Side-chain swaps in a minibinder against a DUF427 domain-containing protein

The target is a DUF427 domain-containing protein, represented by this sequence: MARAVWNGTVLAESDQFELVEGNVYFPPSAIHSEYFKESSTHTTCSWKGVASYYTLSVNGQENPDAAWYYPEPKDAAKNIQGYIAFWKGVKVEK

The starting design is a minibinder of 65 residues: DEDRQYENMPEEFREEFKREMRKHFGYSDEAAEALFEAAKNGDKAARELFEKAVKFFQENGLIDP

Folding the sequences together gives this model.
């Protein structure tokens, strides 16, 4: 069971997840979408493709760009298409 | 499954990893490459170290996620 927690709130929880570069990637069905806001930030990884980001919002507190995902990953990262990973103070346990 | 990610990491990513290992931890390119190859081959200690290093680089904006 993997779980992502920030500001006392569970953001994602799943028995099914992918591990890539030591980051836990949660399926999109496992997130609590009410806490996620789209961000205009994008970055490019040479082998995974273009990452999109969410800002987390919990009880009026925001954590900008604290989650990322690959909507159209390159071939080598197709197993995490649409899956969400966390950083920037989000506690991730597996 | 985990083995496949290492097999699919391209030369460009491996060069980024070696560069940051040299800059921040003093590894020679040969030592960083040896660490990557050991992780690719399933050495658990090497995988843990590789993952910790990559996450450190990501958290510090040195490598994109």
């Amino acid at each position: 069971m993997a779980r992502a927690v920030w500001n006392g709130t569970v953001l994602a929880e799943s028995d099914q997840f992918e591990l890539v570069e030591g980051n836990v990637y949660f399926p999109p069905s496992a997130i609590h979408s009410e806490y996620f806001k789209e961000s205009s930030t994008h970055t490019t990884c040479s082998w995974k493709g273009v990452a999109s980001y969410y800002t987390l919002s919990v009880n009026g507190q925001e954590n900008p760009d604290a989650a990322w995902y690959y909507p159209e990953p390159k071939d080598a990262a197709k197993n995490i298409q649409g899956y969400i990973a966390f950083w920037k103070g989000v506690k991730v346990e597996k | 499954d985990e083995d496949r990610q290492y097999e699919n990491m391209p030369e460009e990513f491996r060069e980024e990893f070696k560069r940051e290992m040299r800059k921040h931890f003093g590894y020679s390119d040969e030592a960083a490459e040896a660490l990557f190859e050991a992780a690719k081959n399933g050495d658990k200690a090497a995988r843990e170290l590789f993952e910790k290093a990559v996450k450190f680089f990501q958290e510090n904006g040195l490598i994109d996620p």

All structures and effects described here come from computational prediction rather than measurement, and real binding may differ.

The first mutant is Q5F/Q58R, and relative to the starting design it is predicted to bind worse. Binder Gln5, in helix 1, hydrogen bonds to the backbone of target Leu19 and Glu21 and rests against Val20. Binder Gln58, in helix 4, hydrogen bonds to target Glu21 and Asn23. A phenylalanine side chain cannot make such bonds, and arginine is longer than glutamine and charged. The mutant cannot be placed reliably on the target, however, and the loss cannot be divided between the swaps. The starting sequence remains the working design, the one on which new swaps are made.

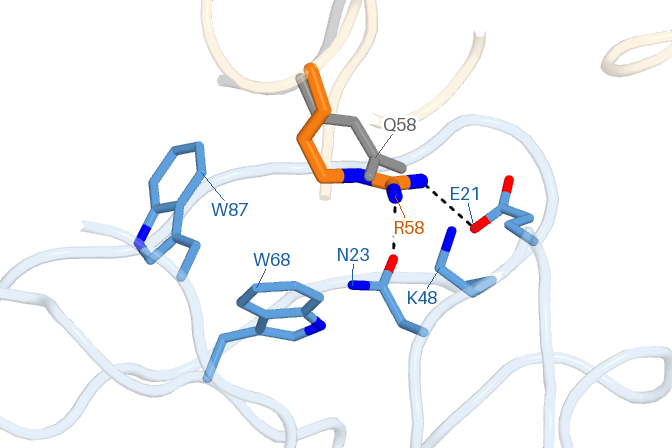
The Q58R swap near target Glu21, Asn23 and Trp87, with the old side chain in gray, the new one in orange and target residues in blue. These views use one predicted model apiece and draw its polar contacts as dashes; some don't hold up in repeat predictions, and the text doesn't count them.

After E12S/D64T, the binder is expected to show roughly the same affinity as the working design. In helix 2, binder Glu12 lies against target Ser46, which the shorter serine hardly reaches. In the binder's C-terminal loop, Asp64 rests on target Thr43; threonine keeps that contact, touches target Thr44 and hydrogen bonds to its backbone. A small loss may offset a small gain, or neither may matter. Neither swap is kept.

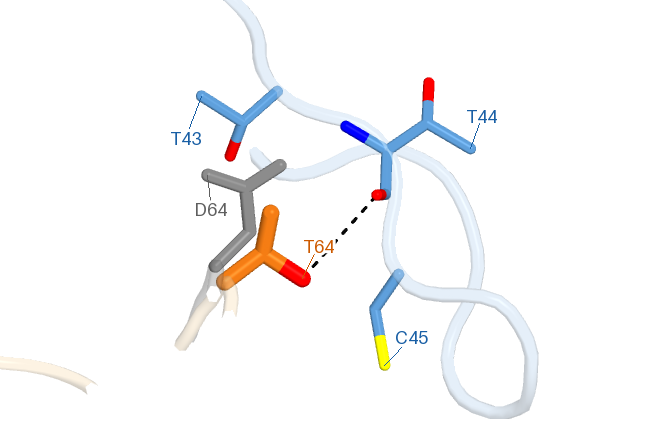
The D64T swap beside target Thr43, Thr44 and Cys45.

With Q58R alone, computed binding comes out weaker than for the working design. The glutamine amide can both donate and accept hydrogen bonds, which suits its target partners, Glu21 and Asn23. Arginine might seem a natural match for the glutamate, yet no dependable bound arrangement emerges, perhaps because its long side chain fits the site poorly. This swap is unfavorable even without Q5F, and it is dropped.

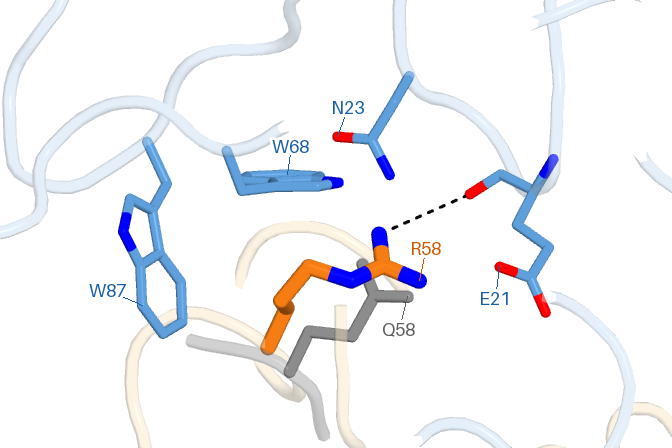
The Q58R swap among target Glu21, Asn23, Trp68 and Trp87.

In this binder, F13M greatly boosts predicted binding. Binder Phe13, in helix 2, lies against target Trp47. Methionine holds that contact and also reaches target Glu21, suggesting that a flexible, unbranched chain fits between the two better than a rigid ring. Helix 1 of the binder adjusts too: Glu2 and Gln5 settle against target Leu19, and Arg4 forms a salt bridge with target Glu18. Binder Gln5 loses its bond to the Leu19 backbone, and binder Met9 leaves Trp47. The mutant becomes the working design.

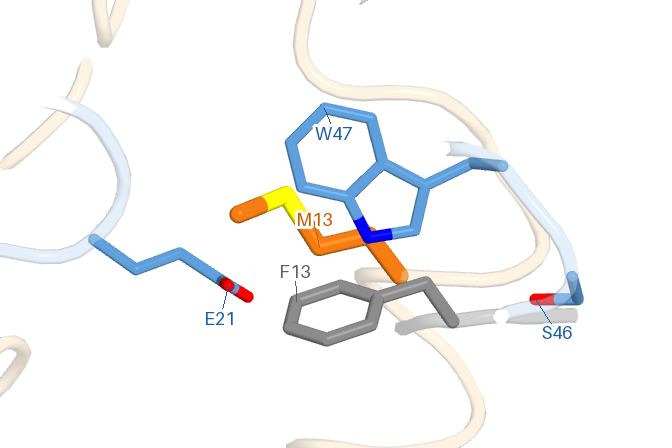
The F13M swap with target Glu21, Ser46 and Trp47.

The binder is next altered by M13I. Its modelled grip on the target is thereby loosened sharply. Isoleucine still meets target Trp47 but no longer touches Glu21. It is hydrophobic and close to methionine in size, so the likely problem is shape: it branches next to the backbone and has less reach. Met13 stays.

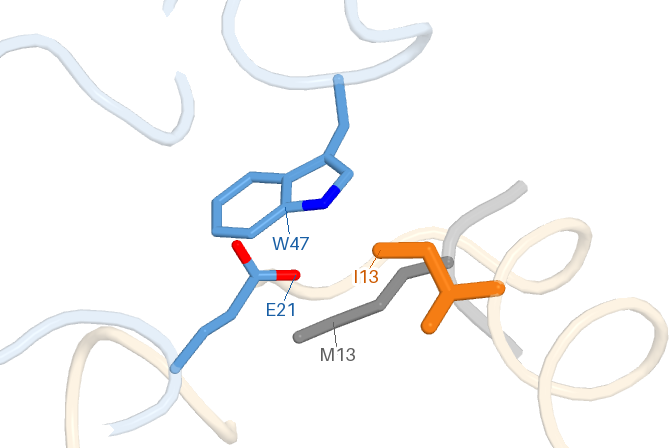
The M13I swap with target Glu21 and Trp47.

Relative to the working design, D64S is predicted to favor complex formation. Binder Asp64 at this stage lies against target Thr43 and Thr44 without hydrogen bonding to either. Serine bonds to Thr43 and rests against target Cys45, and the backbone of neighboring binder Pro65 trades a hydrogen bond with target Tyr70 for one with Tyr25. A small, neutral hydroxyl side chain plausibly sits more easily against this strand than a carboxylate, which is costly to remove from water. D64S joins F13M in the working design.

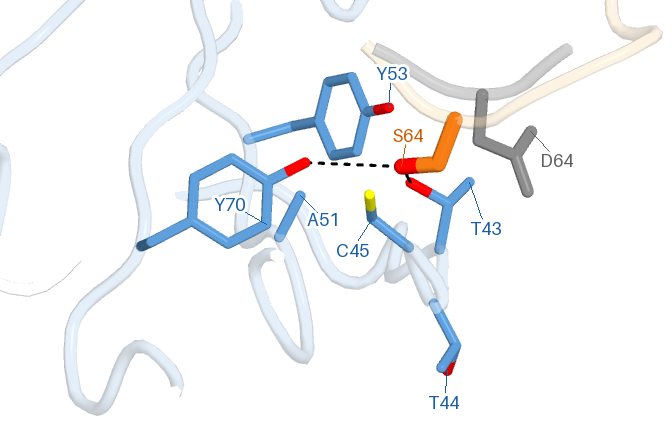
The D64S swap with target Thr43, Thr44, Cys45 and nearby residues.

Compared with that design, the P10T mutant is expected to bind worse. Binder Pro10, in the loop before helix 2, nestles against target Trp47 and Ala76, whereas threonine only grazes them. The proline ring offers a compact nonpolar surface and restrains the backbone, and both properties may help here. Pro10 is retained.

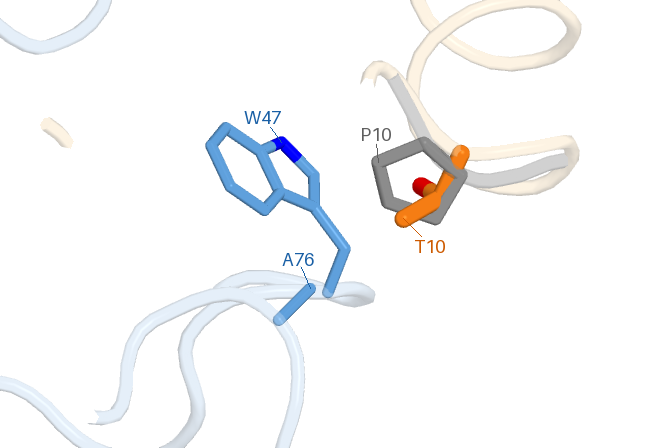
The P10T swap beside target Trp47 and Ala76.

After P65T, the binder shows a large loss in predicted affinity relative to the working design. Pro65 is the binder's last residue. Its backbone hydrogen bonds to target Tyr25 and Lys48, while it lies against the target aromatics Tyr53, Trp68 and Trp87. The mutant has no trustworthy placement, so its contacts are unknown. Proline rings often pair well with aromatic faces, and threonine probably cannot reproduce that fit. The swap is discarded.

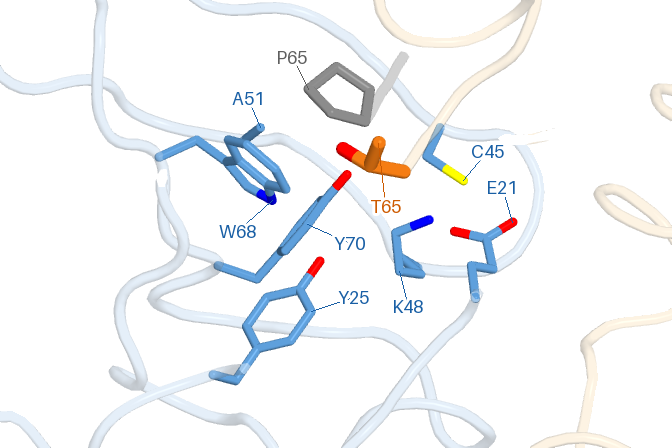
The P65T swap laid onto the earlier design's pose, near target Tyr25, Lys48, Trp68 and Tyr70.

With M13F/K55N, modelled binding comes out far weaker than for the working design. Binder Phe13 touches target Glu21 and Trp47, as methionine does. In helix 4, binder Lys55 lies against target Gly22 and bonds to its backbone, while asparagine bonds instead to target Asn23 and the Glu21 backbone. Elsewhere, binder Pro10 leaves target Ala76, binder Ser64 shifts its bond from target Thr43 to the Thr44 backbone, and binder Pro65 regains target Tyr70. Undoing the favorable F13M is a likely cause, but the share of K55N is unknown. Neither swap is carried forward.

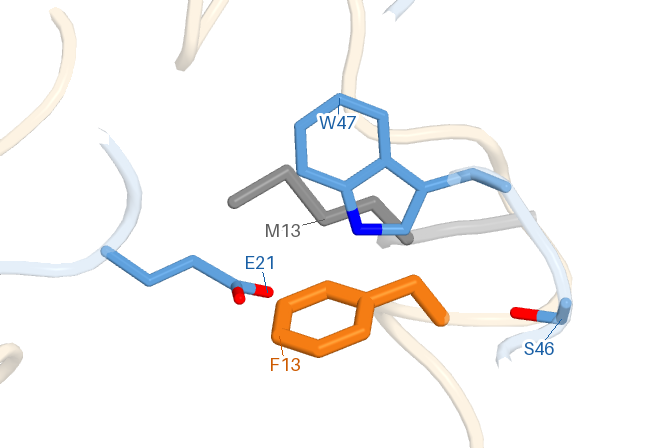
The M13F swap of the double mutant, with target Glu21, Ser46 and Trp47.

In this binder, P65M severely reduces predicted binding. Where proline supplies backbone hydrogen bonds and contacts with the target's aromatic cluster, the methionine mutant yields no reliable complex. Since a polar and a hydrophobic replacement both fare badly, the site appears to depend on proline's compact ring and constrained backbone. Pro65 stays.

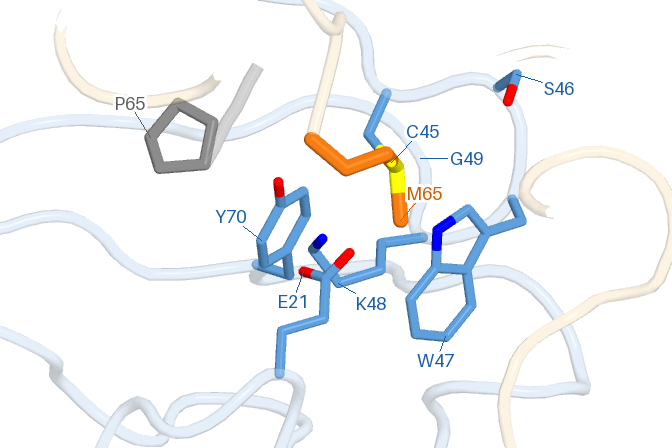
The P65M swap laid onto the earlier design's pose, near target Cys45, Trp47, Lys48 and Tyr70.

The binder is then altered by K23R/Q58H, and its computed grip on the target tightens. Binder position 23, in helix 2, makes no lasting target contact as lysine or arginine. At binder position 58, the glutamine's hydrogen bonds to target Glu21 and Asn23 give way to a histidine lying against Glu21 and Trp87. Binder Ser64 moves its bond from target Thr43 to the Thr44 backbone, and binder Pro65 adds a backbone bond to target Tyr70. Contact between the histidine and tryptophan rings is a plausible source of the gain, although neither swap is tested alone. Both enter the working design.

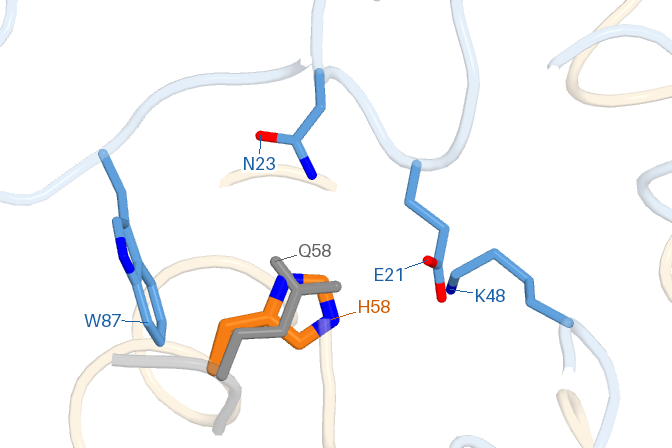
The Q58H swap among target Glu21, Asn23, Lys48 and Trp87.

Relative to the new working design, E16D seems to leave predicted complex formation essentially unaffected. Binder Glu16, in helix 2, hydrogen bonds to target Ser46, and aspartate does the same, so this contact apparently tolerates a shorter acid. Binder Ser64 exchanges its bond to the target Thr44 backbone for one to Thr43 and rests against both threonines. With no clear gain, Glu16 is kept.

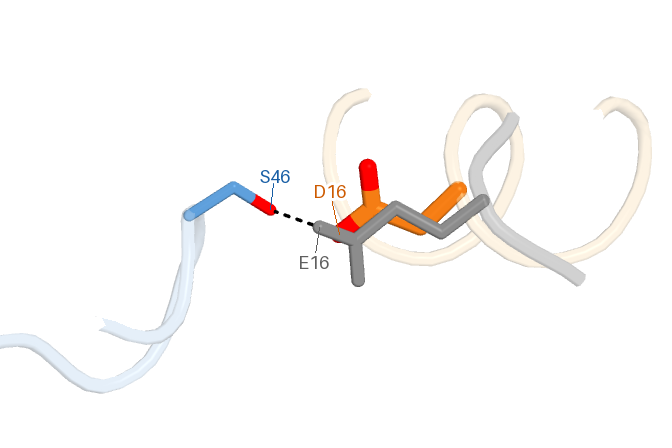
The E16D swap beside target Ser46.

Taken alone, M13F is expected to bind far worse than the working design. Phenylalanine again touches both target Glu21 and Trp47. Binder Glu12 loses contact with target Ser46, and binder His58 gains a hydrogen bond to target Asn23. These modest shifts do not explain so large a loss; how well the side chain fits may matter more than which residues it touches. The reversal is costly even without K55N, and Met13 remains.

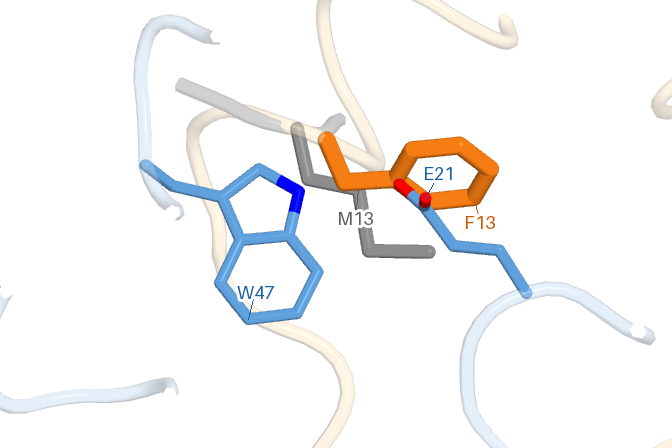
The single M13F swap with target Glu21 and Trp47.

After E12D/E51R, the binder shows a steep fall in computed affinity from the working design. Binder Glu12 ordinarily rests on target Ser46, and binder Glu51, in helix 4, on target Gly22. One swap shortens a side chain, and the other adds bulk and reverses a charge. The mutant's position on the target is too uncertain to show which matters, and both glutamates are retained.

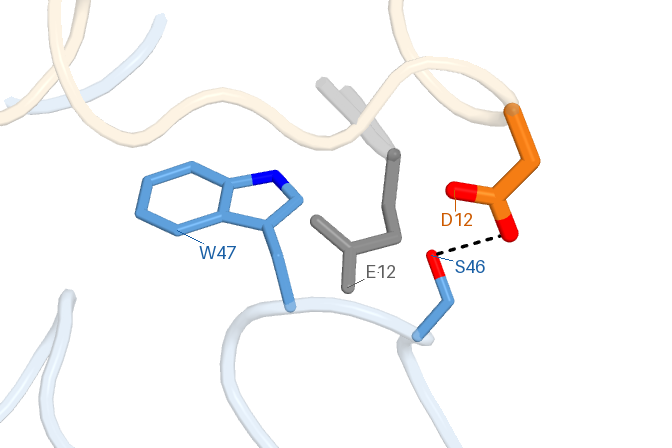
The E12D swap beside target Ser46 and Trp47.

With F50N/E51K, predicted binding comes out much weaker than for the working design. Binder Phe50, in helix 4, only brushes target Glu21, and Glu51 lies against target Gly22; no credible placement is found once they are replaced. Both mutants with a positive charge at position 51 do badly, which casts suspicion on that change. Each carries another swap, though, and here exchanging a large hydrophobic ring for asparagine could unsettle the binder itself. The pair is set aside.

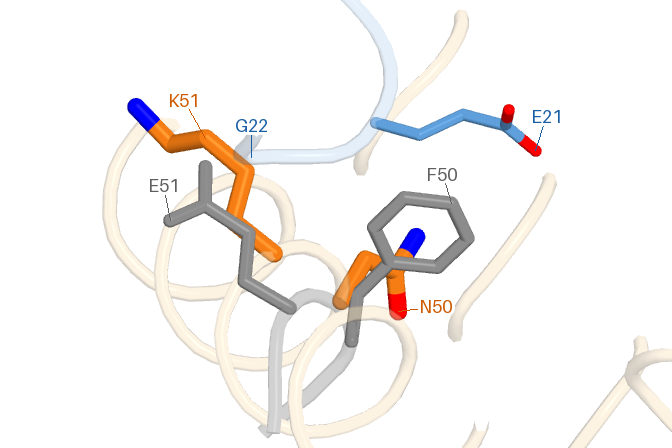
The F50N and E51K swaps near target Glu21 and Gly22.

In this binder, F50I reduces modelled binding. Isoleucine loses the phenylalanine's glancing contact with target Glu21, and binder Val54, a helical turn away, also parts from that glutamate. Phe50 may therefore help indirectly, by holding helix 4 in position. It is kept.

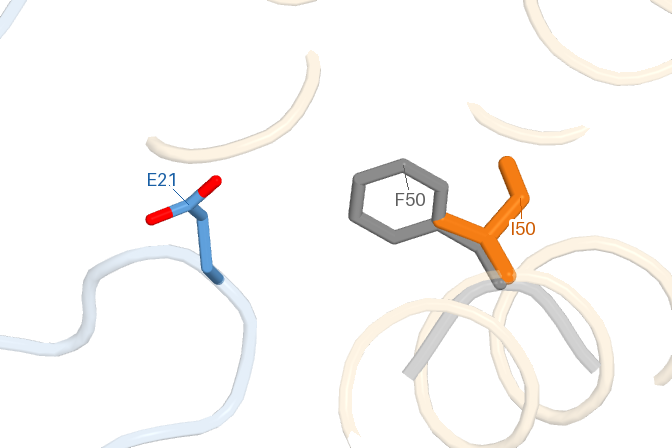
The F50I swap near target Glu21.

The best design overall carries F13M/K23R/Q58H/D64S and is predicted to bind far better than the starting design, with a confidently modelled interface. Its sequence is: DEDRQYENMPEEMREEFKREMRRHFGYSDEAAEALFEAAKNGDKAARELFEKAVKFFHENGLISP

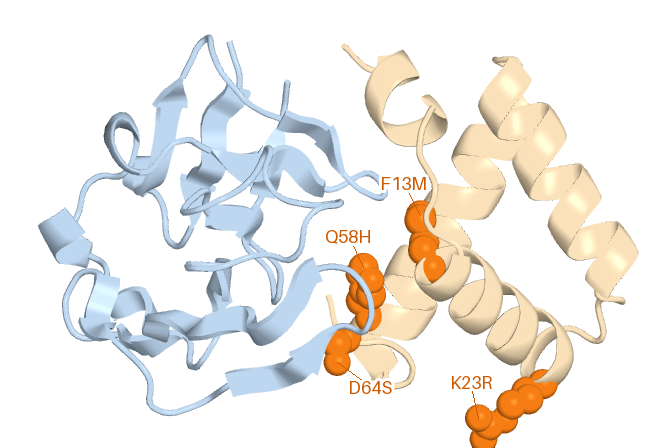
The whole final complex, with the target in pale blue, the binder in pale orange and side chains that differ from the start as orange spheres.

The predictions favor a binder that covers the target's tryptophans with well-fitting side chains and surrounds its Glu21. At target Trp47, they favor proline at binder position 10 and a flexible methionine at 13, which also reaches Glu21. At target Trp68 and Trp87, they favor a terminal proline at binder position 65, whose backbone bonds to target Tyr25, Lys48 and Tyr70, preceded by a small, neutral serine at 64. Histidine at binder position 58 spans target Glu21 and Trp87, though its benefit is seen only together with K23R. In support, binder Gln5 bonds to the backbone of target Glu21 and Gly22, and either acid at binder position 16 serves target Ser46.

In the binder, the predictions disfavor phenylalanine or isoleucine at 13, arginine at 58, threonine at 10, threonine or methionine at 65, and isoleucine at 50, even though Phe50 scarcely meets the target. With less certainty, they also argue against a positive charge at 51.